# Mutating a nanobody against a DUF4188 domain-containing protein

Our target is a DUF4188 domain-containing protein: MRRVVASLPDGNAELCLVRMGFQVRGLSGWFHARTLRAAIARDADRAVAEGAGLLGSESFTIARGHFGVLQYWRSFDALDAWSHRPPHSEWWRAAVDRMRRKQDLGVYHEVFLVPAANLESIYLDCEPAGLARFGKLGEPVGPSTTARGRLGMMRR

Our starting binder is this nanobody, numbered sequentially along its chain: DVQLVESGGGSVQAGGSLRLSCAASGKLLFSNSMGWFRQAPGKEREGVAAGYSLGGRTYYADSVKGRFTVSLDNAENTVYLQMNSLKPEDTALYYCAASDLFGMGGLKASDIFYWGQGTQVTVSS

Here is the predicted structure of the unmutated complex.
């Protein structure tokens, strides 16, 4: 069994995690959500290509008609600067406007500001996921074999 | 629909203080980002100060830093601007602004979803 731990890349003091989700109501909502998901994916590709601070992006699906994206930003300031630039600001404005006119799509986001010291992870026989897709990888040894030990090491 | 209603403008002598307030009459959908812009005659509208509730973040134009303080009351969807040590060059029409984006770090008018009608601030020497 292969065990891997992941931490933030060297020099990163924090992580800004954004979870953005969509809940479709009705067929018209389905079409809109597909368009918006494609826009988010293209926008994420641009953010990486331009070095804007997006470390990784992952899609998720909870249920039929409930899905979204997790985005891992090196800082809130990086996310903030990027989110105000066209075309990101334009397609988000359109999404907000639609929500006010039609009740066929729910949208939410959650933002987590996590100091590097408050982060721990472990992966057992996994393909890379989450933090492991962009973080610094290692093996758990000594204190790092437990979650509490891993959090104690990050506080150093 | 969101409507923004400003109050607290007026006339004051240089060195004086004023406190502006702006209440949203509807709900912002998320990202309670509210702030203030101003426009003096013959000049472009410029960002003054803004607040985003996450982490108590605030943004200020260099020309007002240290003199103006913005605060956001998320429970009341209200933003305040405390203006101290006022100068004649602060004379302008002050607009309340709100956005459904994350933060307002750039203080750019193009990021604003909703505008108030404006309240006049006049600072005499």
């Amino acid at each position: 069994m292969r065990r891997v731990v992941a931490s933030l890349p060297d020099g990163n003091a924090e992580l800004c995690l954004v979870r953005m989700g969509f809940q479709v109501r009705g067929l018209s909502g389905w079409f809109h959500a597909r368009t918006l998901r494609a826009a988010i994916a293209r926008d994420a590709d641009r953010a990486v290509a331009e070095g804007a601070g997006l470390l990784g992006s992952e899609s998720f699906t909870i249920a039929r008609g409930h899905f979204g994206v997790l985005q891992y930003w090196r800082s809130f300031d990086a996310l903030d600067a990027w989110s105000h630039r066209p075309p990101h600001s334009e397609w988000w404005r359109a999404a907000v406007d639609r929500m006010r006119r039609k009740q066929d799509l729910g949208v939410y986001h959650e933002v987590f500001l996590v100091p590097a010291a408050n982060l721990e992870s472990i992966y057992l026989d996994c393909e890379p996921a989450g933090l492991a897709r962009f973080g610094k990888l290692g093996e758990p040894v000594g204190p790092s074999t437990t979650a509490r030990g891993r959090l104690g090491m990050m506080r150093r | 629909d969101v409507q923004l209603v400003e109050s607290g403008g007026g006339s004051v002598q240089a060195g004086g203080s004023l406190r502006l307030s702006c209440a949203a009459s509807g709900k912002l959908l998320f990202s309670n980002s509210m702030g203030w812009f101003r426009q003096a005659p013959g000049k472009e509208r410029e960002g003054v100060a803004a607040g985003y509730s996450l982490g108590g973040r605030t943004y200020y134009a260099d020309s007002v830093k240290g003199r103006f303080t913005v605060s956001l009351d998320n429970a009341e969807n209200t933003v305040y601007l405390q203006m101290n040590s006022l100068k004649p060059e602060d004379t302008a029409l002050y607009y309340c602004a709100a956005s459904d984006l994350f933060g307002m770090g750039g203080l750019k008018a193009s990021d604003i979803f909703y505008w108030g009608q404006g309240t006049q601030v006049t600072v005499s020497s």

Every effect here comes from comparing predicted interfaces, so structures and outcomes alike are computed rather than measured.

## Round 1: Leu29 to Asp

We begin in the binder's CDR1 with Leu29 to Asp, and get a poorer predicted binder. Leucine rests against the target's Val96 and Arg100, while aspartate cannot be placed reliably. An acid beside an arginine sounds attractive, but this spot probably prefers nonpolar packing. The starting design remains our reference, the best so far.

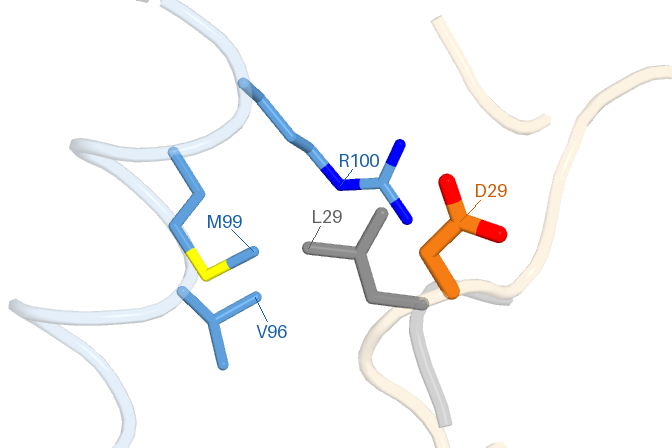
Leu29 to Asp, overlaid on the earlier pose, with the old side chain gray, the new one orange and target Val96, Met99 and Arg100 blue. The close-ups each come from a single predicted structure, whose polar contacts are dashed; a bond that most other predictions lack is treated as absent in the text.

## Round 2: Leu54 to Ile and Asp100 to Glu

Leu54 to Ile in CDR2 and Asp100 to Glu in CDR3 together give a better predicted binder, our new reference. Isoleucine keeps leucine's contacts with target Val111 and Leu113 and adds Phe76. Glutamate repeats what aspartate does on the target: a backbone hydrogen bond to Trp92, packing against Val96 and a salt bridge with Arg100. The extra hydrophobic contact may help, but we cannot divide the credit.

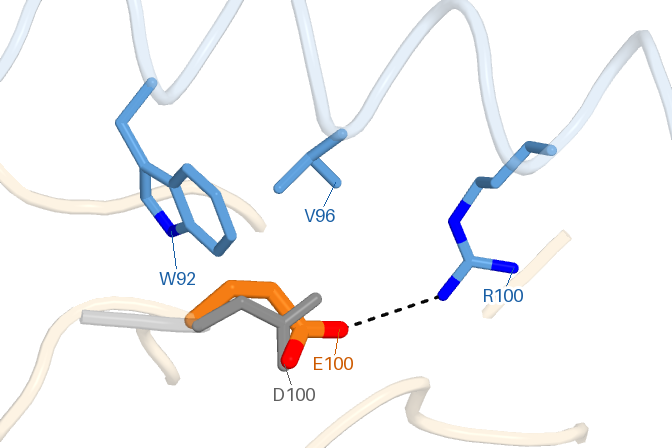
Asp100 to Glu, with target Trp92, Val96 and Arg100.

## Round 3: Gly103 to Val

With Gly103 to Val, the nanobody is a poorer predicted binder. Glycine's backbone hydrogen-bonds to target His84, whereas valine's position is uncertain. A branched side chain may not suit the shape CDR3 takes here.

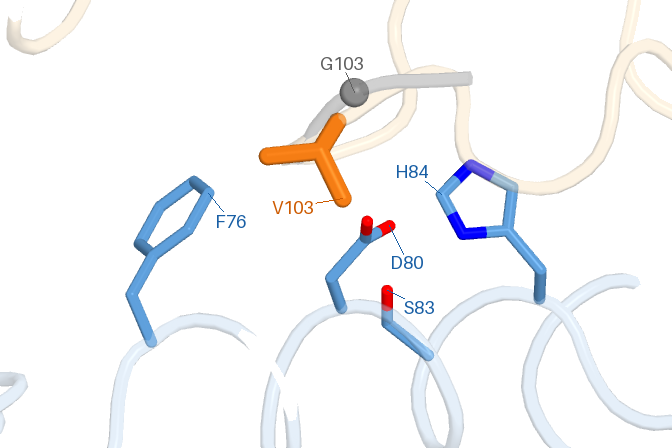
Gly103 to Val, with target Phe76, Asp80, Ser83 and His84.

## Round 4: Gly103 to Leu

At the same position, Gly103 to Leu yields a poorer predicted binder. Yet leucine keeps the bond to target His84 and adds packing against Phe76, Leu79 and Asp80. Binder Met104 and Gly105 also gain backbone bonds to that histidine, although binder Tyr59 loses its hydrogen bond to target Asp77. The contacts alone don't explain this result. Taken with valine, it suggests that the loop needs glycine's small size or flexibility.

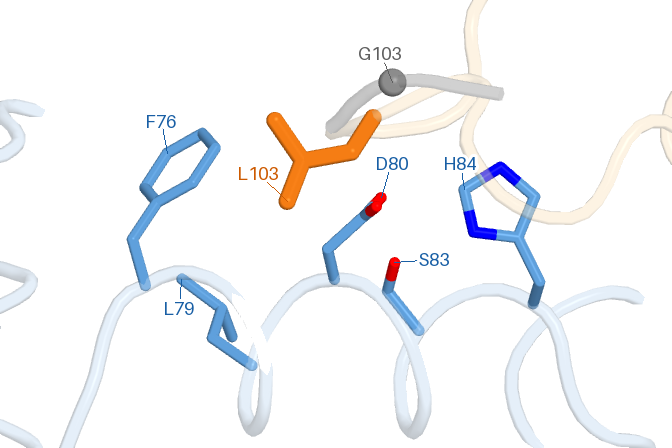
Gly103 to Leu, with target Phe76, Leu79, Asp80 and His84.

## Round 5: Phe30 to Asp

Back in CDR1, Phe30 to Asp makes a far poorer predicted binder. The phenylalanine ring lies against the target's Trp92, Met99, Val107 and His109, and aspartate finds no well-defined placement. We are probably paying both for losing the ring and for bringing a charge to a largely hydrophobic patch.

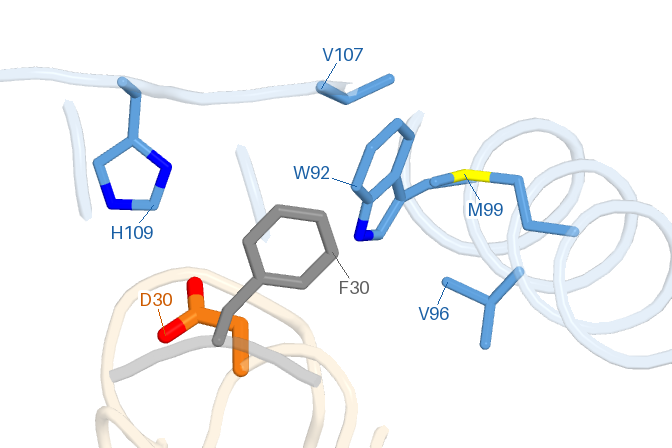
Phe30 to Asp, with target Trp92, Met99, Val107 and His109.

## Round 6: Asp111 to Asn

Next comes Asp111 to Asn, and the result is a better predicted binder. Aspartate touches and hydrogen-bonds to target His84. Asparagine bonds to that histidine's backbone, and both bonds to and packs against target Ser89. Elsewhere, binder Gly105 gains a backbone bond to target His84, while binder Ser110 loses its own to target Arg93. A neutral polar group seems to fit better than a charge, and we carry it forward.

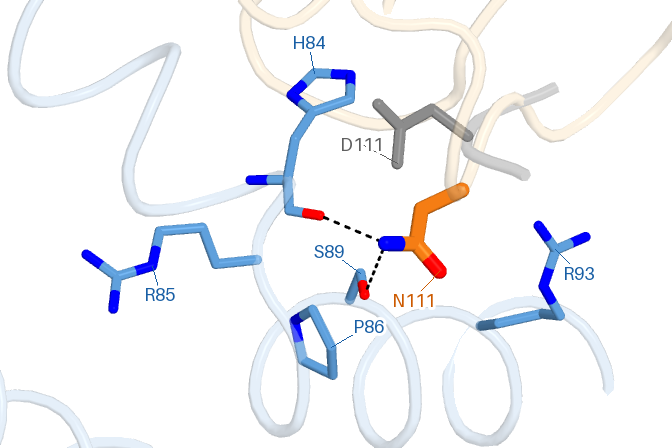
Asp111 to Asn, with target His84, Ser89 and Arg93.

## Round 7: Gly106 to Leu

Gly106 to Leu leaves us with a comparable predicted binder. Glycine only grazes target Asp80, and leucine packs against both Asp77 and Asp80, but binder Phe102 loses contact with target Ser83. A nonpolar side chain presumably gains little from an acidic surface. The reference keeps glycine.

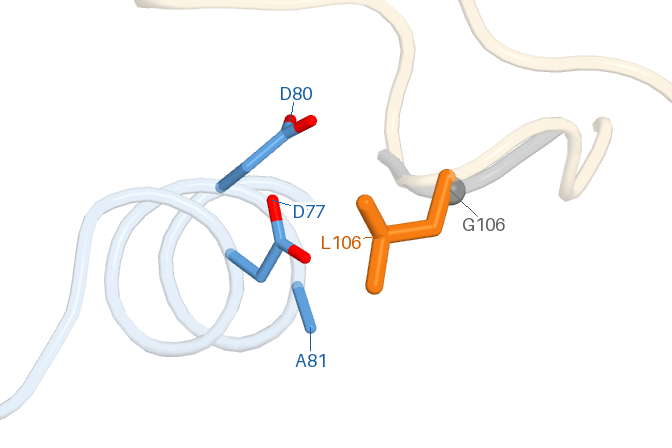
Gly106 to Leu, with target Asp77, Asp80 and Ala81.

## Round 8: Leu101 to Gly

Now take Leu101 to Gly, which gives a better predicted binder and becomes the reference. Leucine packs against the target's Ser83, His84 and Trp92, while glycine merely brushes Trp92 and His109. Why would less packing help? Binder Gly106 gains a backbone hydrogen bond to target Asp80, so perhaps removing bulk lets the rest of the loop settle more comfortably.

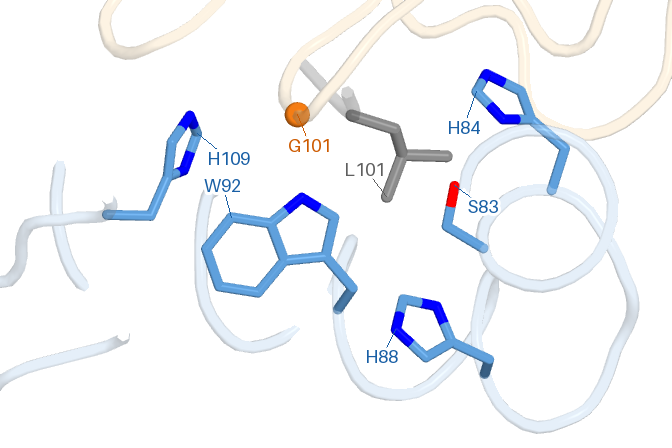
Leu101 to Gly, with target Ser83, His84, Trp92 and His109.

## Round 9: Ser99 to Asn

After Ser99 to Asn, the design is about as good a predicted binder as before. Both residues hydrogen-bond to target His84, so they appear to do the same job. Serine stays.

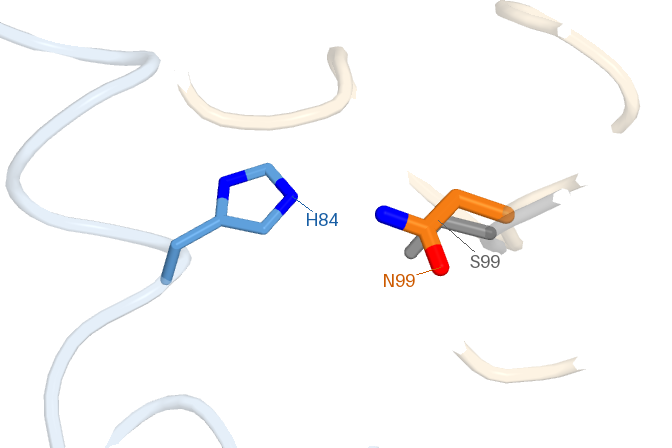
Ser99 to Asn, with target His84.

## Round 10: Gly105 to Ala

Gly105 to Ala produces a poorer predicted binder. Glycine's backbone bonds to the target's Asp80 and His84. Alanine keeps the bond to the aspartate and packs against it, but loses the histidine, and binder Gly106 loses its bond to target Asp80. Even a methyl group seems enough to disturb this network.

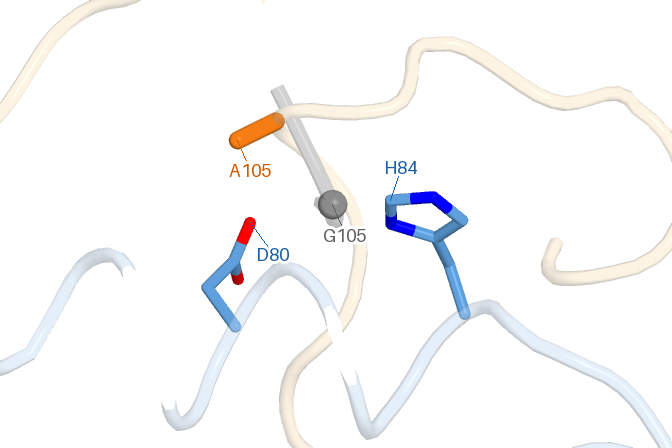
Gly105 to Ala, with target Asp80 and His84.

## Round 11: Asn111 to Ser

With Asn111 to Ser, we have an essentially equivalent predicted binder, so the reference stands. Asparagine now packs against target His84 and Ser89, and serine reaches only the histidine. Binder Arg57 gains a salt bridge with target Glu14, and binder Ser110 a backbone bond to target Arg93, while binder Gly106 lets go of target Asp80. These changes may cancel, and being neutral may matter more here than reaching target Ser89.

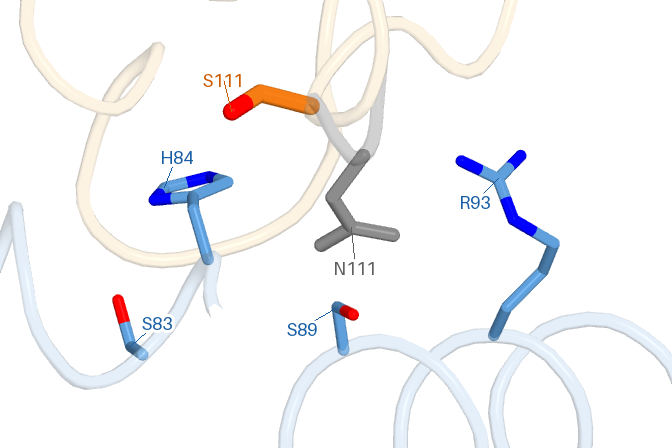
Asn111 to Ser, with target His84, Ser89 and Arg93.

## Round 12: Leu29 to Arg and Ser99 to Thr

Pairing Leu29 to Arg with Ser99 to Thr gives a poorer predicted binder. Arginine, like leucine, lies against target Arg100, but now positive charges sit close together. Threonine hardly meets target His84, losing serine's hydrogen bond. Binder Tyr114 gains packing on target Arg100, but binder Lys27 loses its backbone bond there, and binder Tyr52 and Gly106 lose contacts with target Asp80. Either mutation could be responsible.

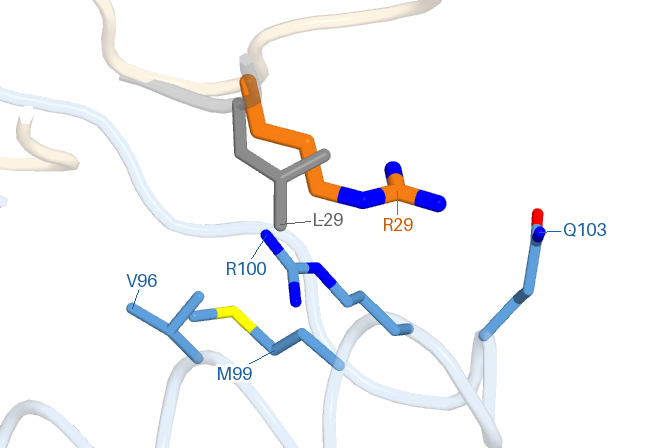
Leu29 to Arg, with target Val96, Met99, Arg100 and Gln103.

## Round 13: Met104 to Leu and Ser110 to Glu

The variant carrying Met104 to Leu and Ser110 to Glu is a poorer predicted binder. Leucine preserves methionine's backbone bond to target Asp80. Serine skims target His84, and glutamate finds no lasting partner. Farther away, binder Arg57 switches its salt bridge from target Asp77 to Glu14, and binder Tyr52 and Asn111 lose packing against target Asp80 and Ser89, respectively. The cost may be indirect, and we cannot assign it to either mutation.

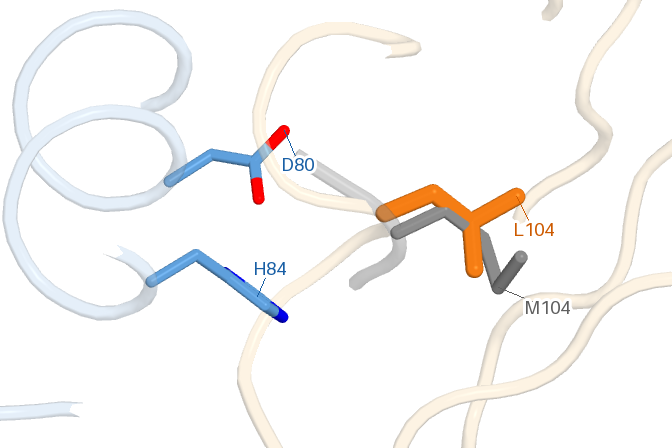
Met104 to Leu, with target Asp80 and His84.

## Round 14: Gly105 to Pro

From Gly105 to Pro we get a poorer predicted binder. Proline packs against the target's Asp80, Ala81 and His84, but glycine's backbone bonds disappear, as do those from binder Met104 and Gly106 to target Asp80. Proline has no backbone NH to donate and restricts the chain's shape, which plausibly explains the loss.

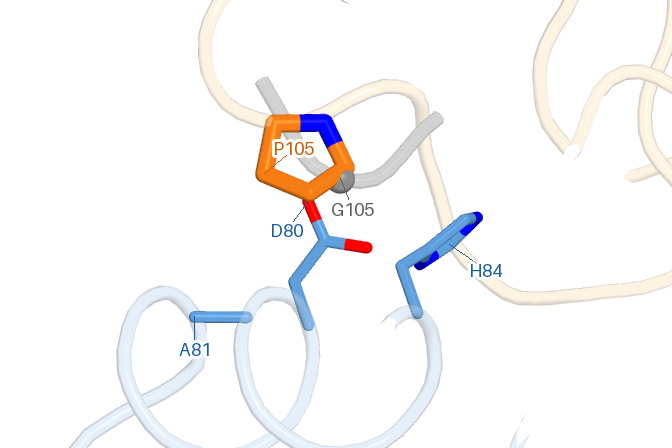
Gly105 to Pro, with target Asp80, Ala81 and His84.

## Round 15: Gly101 to Asn and Gly105 to His

Together, Gly101 to Asn and Gly105 to His make a poorer predicted binder. Asparagine replaces glycine's faint contacts with hydrogen bonds to target Ser83 and packing against Ser83, His84 and Trp92. Histidine touches target Ala81 and keeps the backbone bond to Asp80, but not to His84. Binder Met104 and Gly106 lose their bonds to target Asp80, and binder Phe113 comes off target Trp92. This resembles the other mutations of binder Gly105, though asparagine may contribute too.

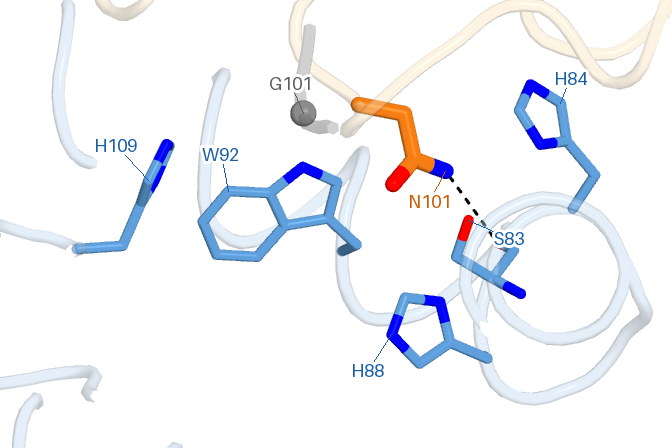
Gly101 to Asn, with target Ser83, His84 and Trp92.

## Round 16: Ser53 to Thr and Met104 to Phe

The variant carrying Ser53 to Thr and Met104 to Phe is a better predicted binder, and we keep both mutations. Neither serine nor threonine contacts the target consistently. At binder position 104, the backbone bond moves from target Asp80 to His84. That histidine also gains packing from binder Lys108 and a backbone bond from binder Ser110, while losing its bond with binder Gly105. Binder Phe30 loses touch with target Val107. The loop appears to rearrange, but we cannot say which mutation helps.

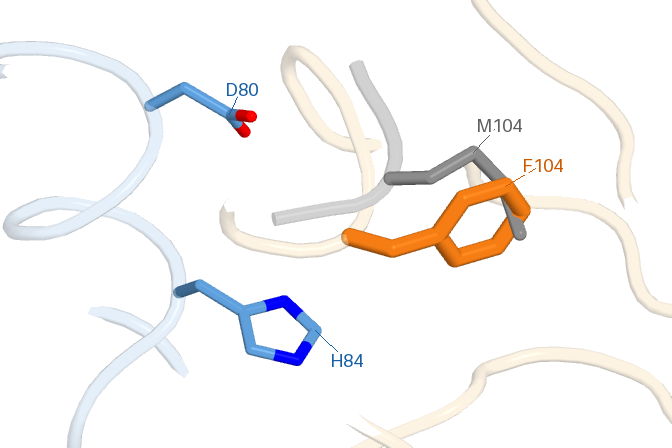
Met104 to Phe, with target Asp80 and His84.

## Round 17: Ile112 to Met

Ile112 to Met gives a far poorer predicted binder, so isoleucine stays. Both residues make the same backbone bond to target Arg93. Elsewhere, binder Phe30 regains target Val107, and binder Phe102 and Phe104 gain backbone bonds. Meanwhile, binder Tyr52, Tyr59 and Phe102 lose contacts with target Asp80, Asp77 and Ser83, respectively. These exchanges don't explain so large a drop, though isoleucine may support the loop's shape.

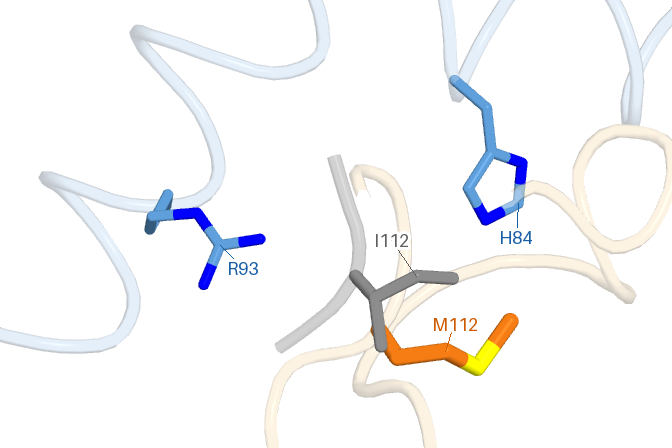
Ile112 to Met, with target His84 and Arg93.

## What this target wants

The best design comes from round 16 and is a far better predicted binder than the start, with a confidently modelled interface. It carries Ser53 to Thr, Leu54 to Ile, Asp100 to Glu, Leu101 to Gly, Met104 to Phe and Asp111 to Asn.

Here is its sequence: DVQLVESGGGSVQAGGSLRLSCAASGKLLFSNSMGWFRQAPGKEREGVAAGYTIGGRTYYADSVKGRFTVSLDNAENTVYLQMNSLKPEDTALYYCAASEGFGFGGLKASNIFYWGQGTQVTVSS

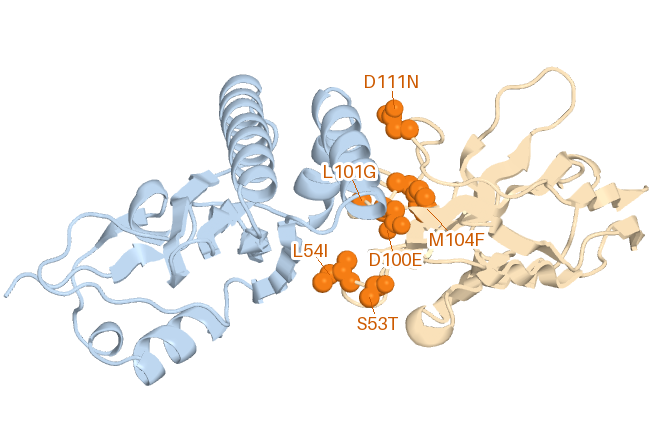
The final complex, with the target pale blue, the binder pale orange and side chains that differ from the start as orange spheres.

So what do the predictions favor? First, they favor hydrophobic anchors. Binder Phe30 sits against target Trp92, Met99 and His109, and binder Ile54 against target Phe76, Val111 and Leu113. Binder Phe102 and Phe113, never mutated here, add aromatic packing around target Phe76 and Trp92, respectively.

Second, the favored design matches charges, with binder Glu100 facing target Arg100 and binder Arg57 facing target Glu14 and Asp77. Near target His84, neutral hydrogen-bonding side chains, serine or asparagine, suit binder positions 99 and 111.

Third, the predictions favor a CDR3 that offers its backbone to target Asp80 and His84, with glycine at binder positions 101, 103 and 105 and isoleucine retained at 112. They argue against putting a charge at binder position 29 or an acid at 30, and against filling those glycine positions with side chains, even when doing so adds contacts.